A nanobody against bacterial ribosomal protein uL18

A glutamate in a surface loop was the landmark of this site on uL18, a protein of the large subunit of the bacterial ribosome. Every structure described here was a computed model, and each effect on binding was inferred from such models, with nothing measured.

Target: MKLSRKESVRRRHQRVRRKINGTAERPRLSVFRSNNHIYAQIIDDVAQHTLAAASTLEATLRGELESTATQEASAAVGKLVAQRALDKGIEQVVFDRGGNLYHGRVKALAEAARSAGLNF

Starting nanobody: EVQLVESGGGLVQPGGSLTLSCAASGSLDNVARMAWYRQAPGKKRELVAGITVLGDTFYADSVKGRFTISRDNAKNSVYLQMNSLRAEDTAVYYCAVTYDTPGGDRHWGQGTLVTVSS

Structure prediction before any mutation:
Amino acid sequence: MKLSRKESVRRRHQRVRRKINGTAERPRLSVFRSNNHIYAQIIDDVAQHTLAAASTLEATLRGELESTATQEASAAVGKLVAQRALDKGIEQVVFDRGGNLYHGRVKALAEAARSAGLNF
Amino acid sequence: EVQLVESGGGLVQPGGSLTLSCAASGSLDNVARMAWYRQAPGKKRELVAGITVLGDTFYADSVKGRFTISRDNAKNSVYLQMNSLRAEDTAVYYCAVTYDTPGGDRHWGQGTLVTVSS
């Protein structure tokens, strides 16, 4: 069954609302994983605003990493996004694994973020 | 169960310096970080600077380059060196311990007043 564009947008909004919502006080740490990269965002869903972000696309991380598709790379992203969050006064988040299982690269990112001082 | 005692606040002219100290005693098991916060009149309490149990530091954008946090593990103490103080730095400064829990359980000190005025 092919959904109309209107129904596709509505379904995406419903999935977001059923899963996890971030607020200004406790924003959402969202993870997106592609084959070669991993991205983390800290999002206030009420304001619909990204408060902090990090990814393996950034020159600062790519210069330090041999590969962007590894657990080591994912931990570097987790540490960096946590540092950026703490610099902005964000101490507590709700973790959103973005439909990914909690293992491998996603787990490495989350554990590095927690070790870097974020509470979740 | 944990006690935090801040000291070092006072009156200072713009461009001046102060060092704040926070001595912790009692239960420090499972601490994630120690940090300084401040609350100016009519404003929310905000994070200023912190140091994690692993020694990583973080700073609010408004104080980067001017403030330095450090820790003495033997004394269970953290220090905030505040340089190039400005009128907007006037606030009550609070030390806090945040534990490694999902909710970020936290204990506060009593606060020490810093006034930056000519």

Numbering runs sequentially along each chain, without an antibody scheme. The glutamate, target E91, formed salt bridges with binder R33 and R106, while framework Y37 and L47 lay against it. The binder's CDR3 backbone hydrogen-bonded to target Q92 and N119, and its F58, Y59 and K64 met target helix residues L86 and D87. This design was the first baseline, the best so far against which a mutant was judged.

1. The R33->N mutant was predicted to be a far worse binder than the baseline. In CDR1, R33 had paired with target E91 and hydrogen-bonded to N119 and the G117 backbone. The mutant could not be placed reliably, probably because a short, neutral asparagine could neither balance the charge nor span those partners.

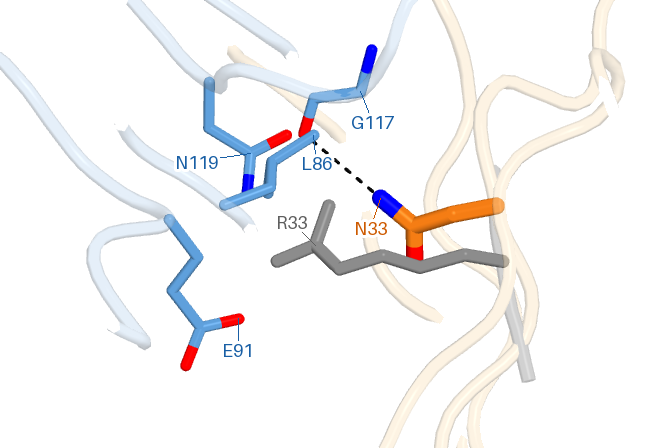
R33->N is shown with the old side chain gray, the new one orange, and target L86, E91, G117 and N119 blue. These views use one predicted model apiece and draw its polar contacts as dashes; the text counts only contacts that most of the models share.

2. With T52->L and Y99->L, the complex was expected to form much less readily. T52 in CDR2 had only grazed target A116 and G117, and Y99 in CDR3 had bonded to target N119 through its backbone. Leucine could in principle keep that bond, so the old contacts offered little explanation, and no dependable new pose emerged.

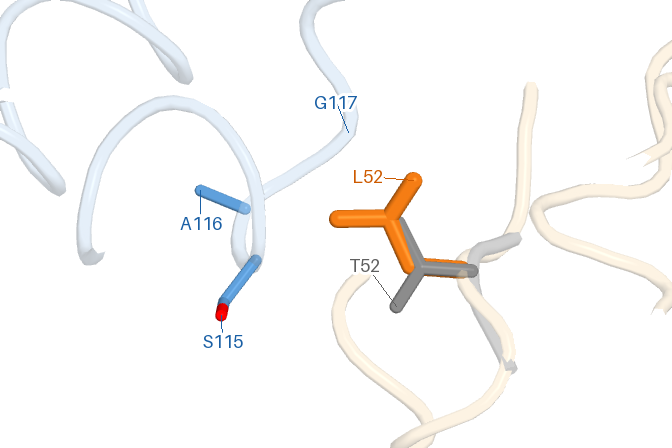
T52->L is overlaid on the baseline pose beside target S115, A116 and G117.

3. For this binder, T98->V helped predicted binding, and the mutant became the baseline. The CDR3 threonine had brushed target E91 and N119, whereas valine, similar in shape but nonpolar, brushed only N119. Elsewhere, binder R33 settled against target G117 and binder T52 against A116, while binder G103 lost its backbone hydrogen bond to Q92. The benefit therefore looked indirect, perhaps a small reseating of the loops.

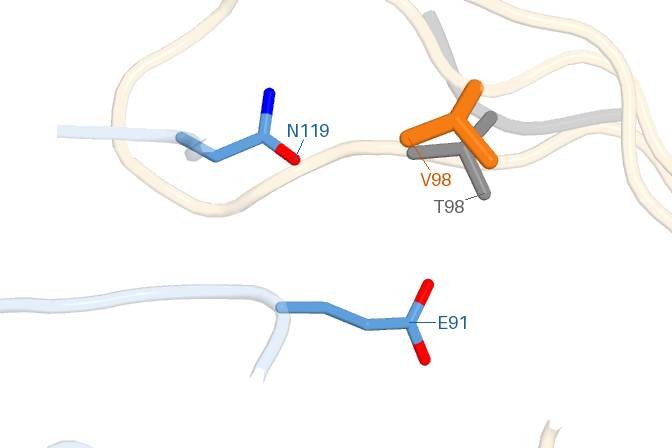
T98->V is shown with target E91 and N119.

4. With G103->S, modelled binding suffered badly. This CDR3 glycine had made only glancing contact with target Q92 and N119, and the mutant had no trustworthy placement. Serine may have altered the conformations open to the loop in this background, although the contacts did not establish that.

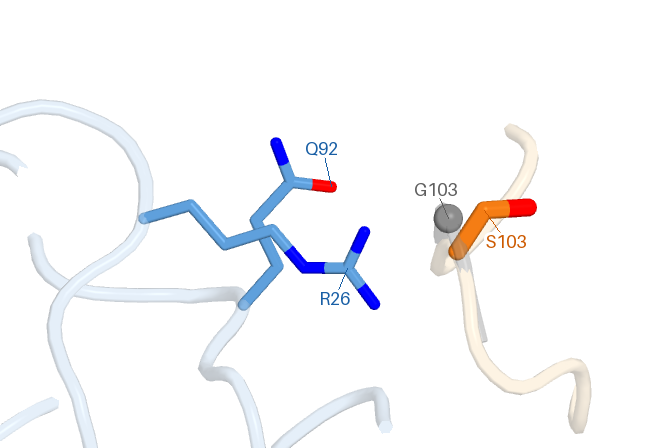
G103->S is overlaid on the baseline pose near target R26 and Q92.

5. The T52->F and P102->N changes seemed to hurt greatly in the prediction. Binder T52 had rested on target A116, and P102 in CDR3 on target F120. A phenyl ring might have crowded the first contact, or a polar amide weakened the second, but the uncertain model could not separate them.

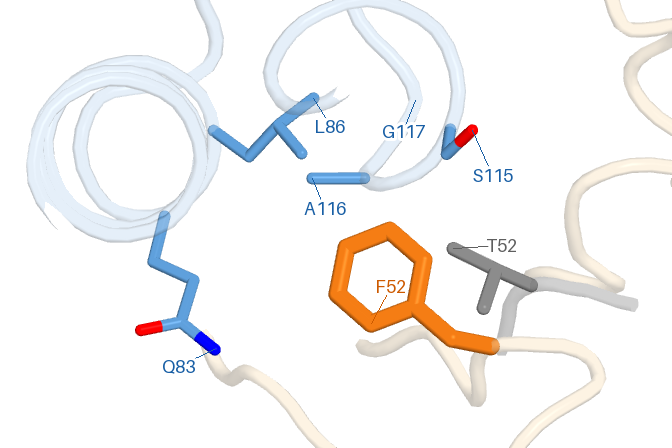
T52->F is shown with target Q83, L86, S115, A116 and G117.

6. The G103->L mutant was computed to bind uL18 far worse than the baseline did. It put a bulky hydrophobic group where glycine had skimmed the polar target residues Q92 and N119. No convincing complex resulted, possibly because the loop could not accommodate that bulk.

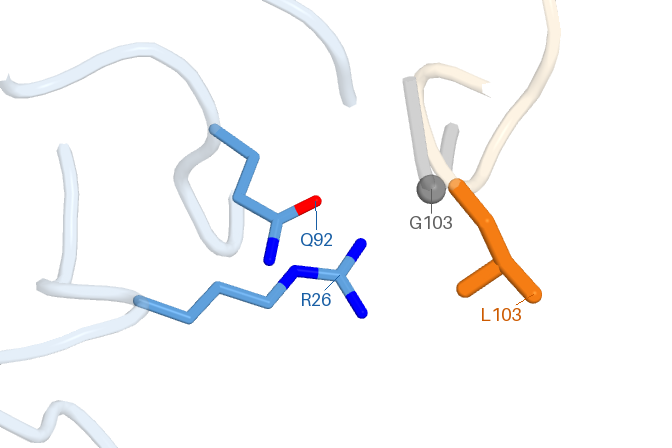
G103->L is superimposed on the baseline pose beside target R26 and Q92.

7. After R106->T, the complex was predicted to form far less readily. R106 had supplied CDR3's salt bridge to target E91, which a short, uncharged threonine could not reproduce. The binder's position became uncertain even with R33 present, suggesting that one arginine was not enough.

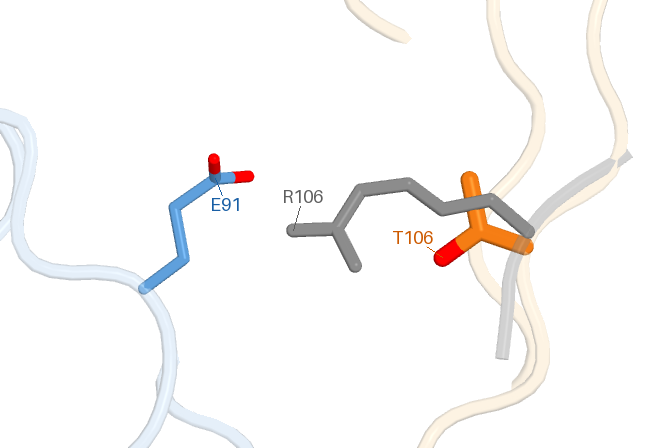
R106->T is overlaid on the baseline pose with target E91.

8. G104->Y strongly hindered modelled binding. Like its CDR3 neighbour, G104 had lightly touched target Q92 and N119. The mutant found no settled pose, and a large ring may have displaced the nearby binder backbone that bonded to N119.

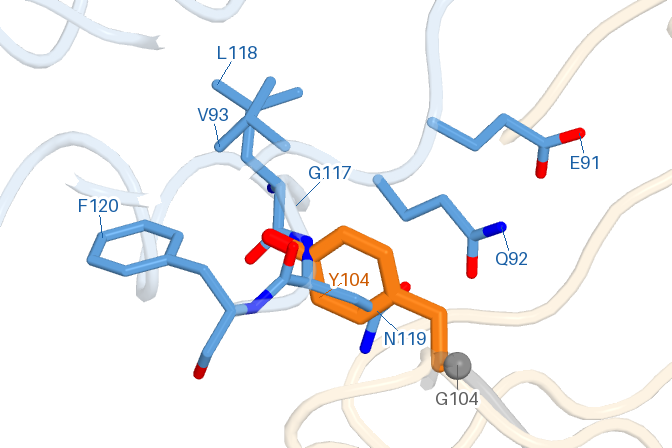
G104->Y is set on the baseline pose among target E91, Q92, N119 and F120.

9. With P102->V, predicted binding was essentially unaffected, and the baseline kept proline. Valine preserved the packing against target F120 and added a backbone hydrogen bond to target Q92, for no net gain. A compact nonpolar side chain apparently sufficed, with or without proline's ring.

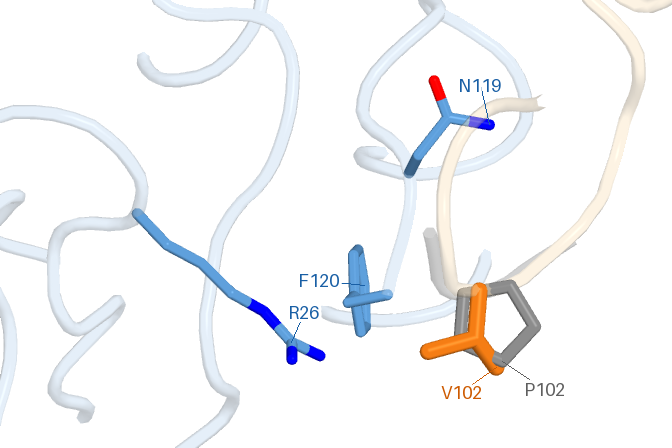
P102->V is shown with target R26, N119 and F120.

10. Together, R33->K and G104->D appeared to do severe harm to computed binding, leaving no reliable pose. Lysine kept the charge but lacked the branched guanidinium group suited to engaging target E91, G117 and N119 at once. Aspartate replaced a flexible glycine and brought negative charge near target E91. Either could have been responsible.

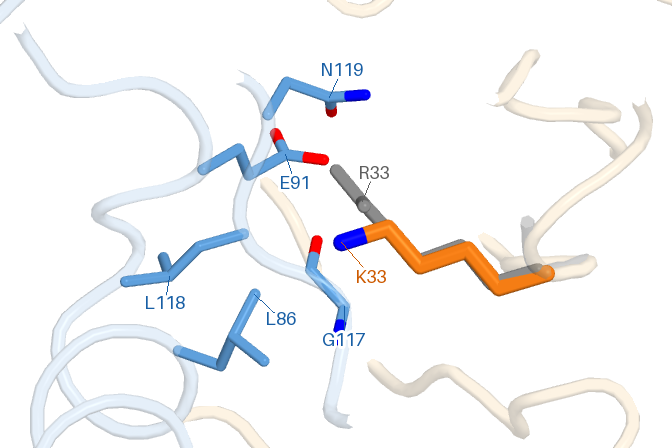
R33->K is overlaid on the baseline pose with target E91, G117 and N119.

11. The mutant carrying L54->D and G103->S was a much poorer predicted binder than the baseline. L54 in CDR2 had scarcely reached target S115, and the new contacts could not be read with confidence. Since G103->S alone had also done badly, the aspartate's own effect remained unknown.

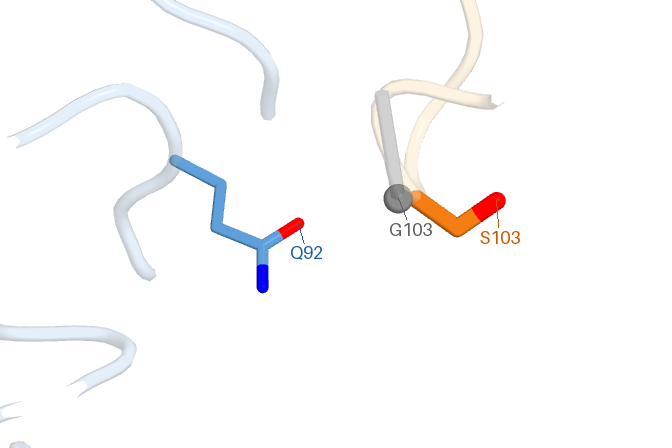
G103->S is superimposed on the baseline pose near target Q92.

12. With R33->K and R106->K, the complex was expected to assemble far less readily. Both salt-bridge partners of target E91 stayed positive, yet no well-defined arrangement emerged. Arginine's reach and hydrogen-bonding geometry probably mattered at one or both positions.

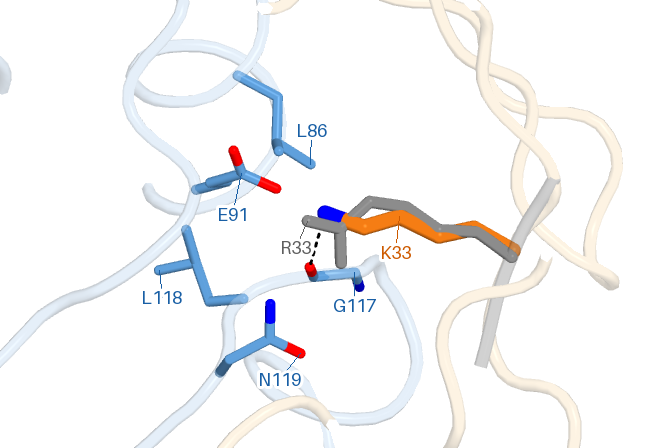
R33->K is shown with target L86, E91, G117, L118 and N119.

13. Y99->Q with G104->N greatly hindered predicted binding. Both CDR3 residues had lain by target N119, Y99 making a backbone hydrogen bond and G104 only a light contact. A changed loop shape was plausible, but the pose was too uncertain to confirm it or implicate either mutation.

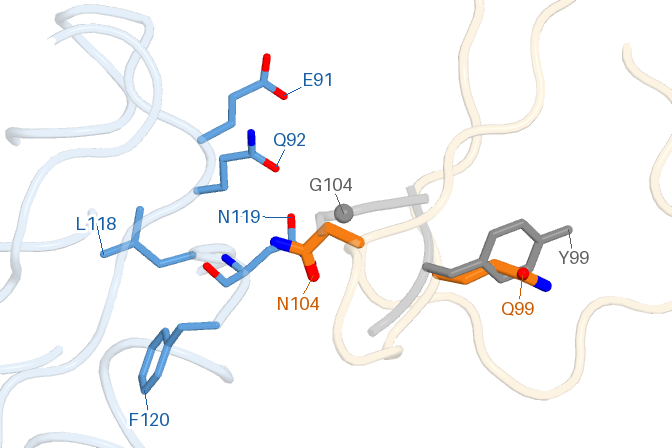
Y99->Q and G104->N are overlaid on the baseline pose near target E91, Q92 and N119.

14. With R33->Y and L54->S, computed binding suffered heavily, and no credible placement remained. Tyrosine could not replace the salt bridge to target E91. That seemed a likelier cause than losing L54's faint contact with target S115, though neither mutation was tested alone.

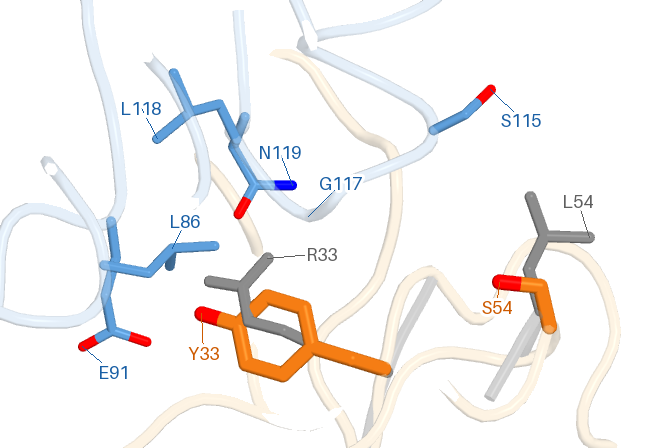
R33->Y and L54->S are set on the baseline pose with target E91, S115, G117 and N119.

15. The R33->Q and R106->K pair seemed to hurt modelled binding severely. Glutamine could donate hydrogen bonds but carried no charge, leaving one lysine where two arginines had met target E91. The unresolved pose was consistent with a weakening of that anchor.

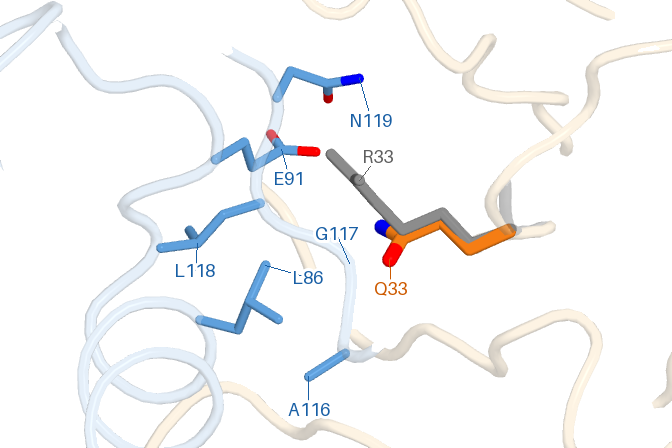
R33->Q is overlaid on the baseline pose beside target E91, G117 and N119.

16. The mutant combining A32->Q and G103->S was predicted to be a better binder than the baseline, and replaced it. A32 in CDR1 had made no steady target contact, whereas glutamine hydrogen-bonded to the backbones of target R114 and L118 and lay against G117. S103 still only grazed target Q92 and N119, and binder P102 gained a backbone hydrogen bond to Q92. Given how G103->S had fared alone, the glutamine was the likelier source of the gain, but it was never tested separately and the two may have cooperated.

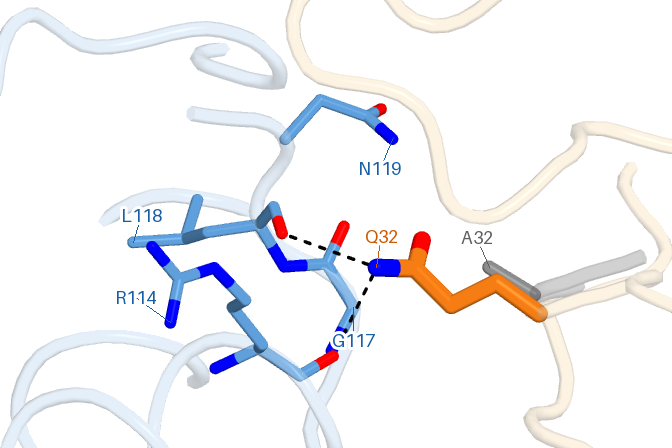
A32->Q is shown with target R114, G117, L118 and N119.

The best design overall carried A32->Q, T98->V and G103->S. Its interface was confidently modelled, and it was predicted to bind far better than the start.

Final nanobody: EVQLVESGGGLVQPGGSLTLSCAASGSLDNVQRMAWYRQAPGKKRELVAGITVLGDTFYADSVKGRFTISRDNAKNSVYLQMNSLRAEDTAVYYCAVVYDTPSGDRHWGQGTLVTVSS

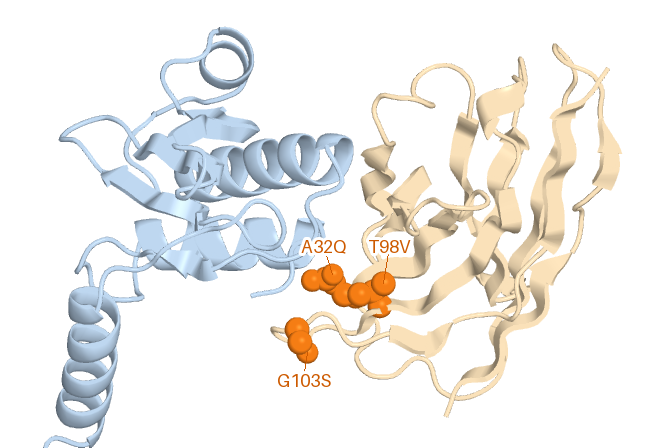
The final complex is shown with the target pale blue, the binder pale orange and side chains differing from the start as orange spheres.

The predictions favored a binder that held target E91 with arginines at both 33 and 106, with R33 also reaching target G117 and N119. They preferred valine to threonine at 98, accepted proline or valine at 102 against target F120, and favored a glutamine at 32 bonding to the target backbone, in company with serine at 103. Several supporting binder residues were never varied: Y37 and L47 on target E91, F58 on L86, Y59, D61 and K64 on D87, D56 on K79, and T101 on N119.

The changes to avoid were replacements of either arginine, including a double swap to lysine, and bulky side chains at 103 or 104. Serine at 103 did well only alongside Q32. Larger residues at 52 and substitutions at 54 or 99 appeared only in poorly performing double mutants, so the predicted preference for keeping T52, L54 and Y99 was less certain.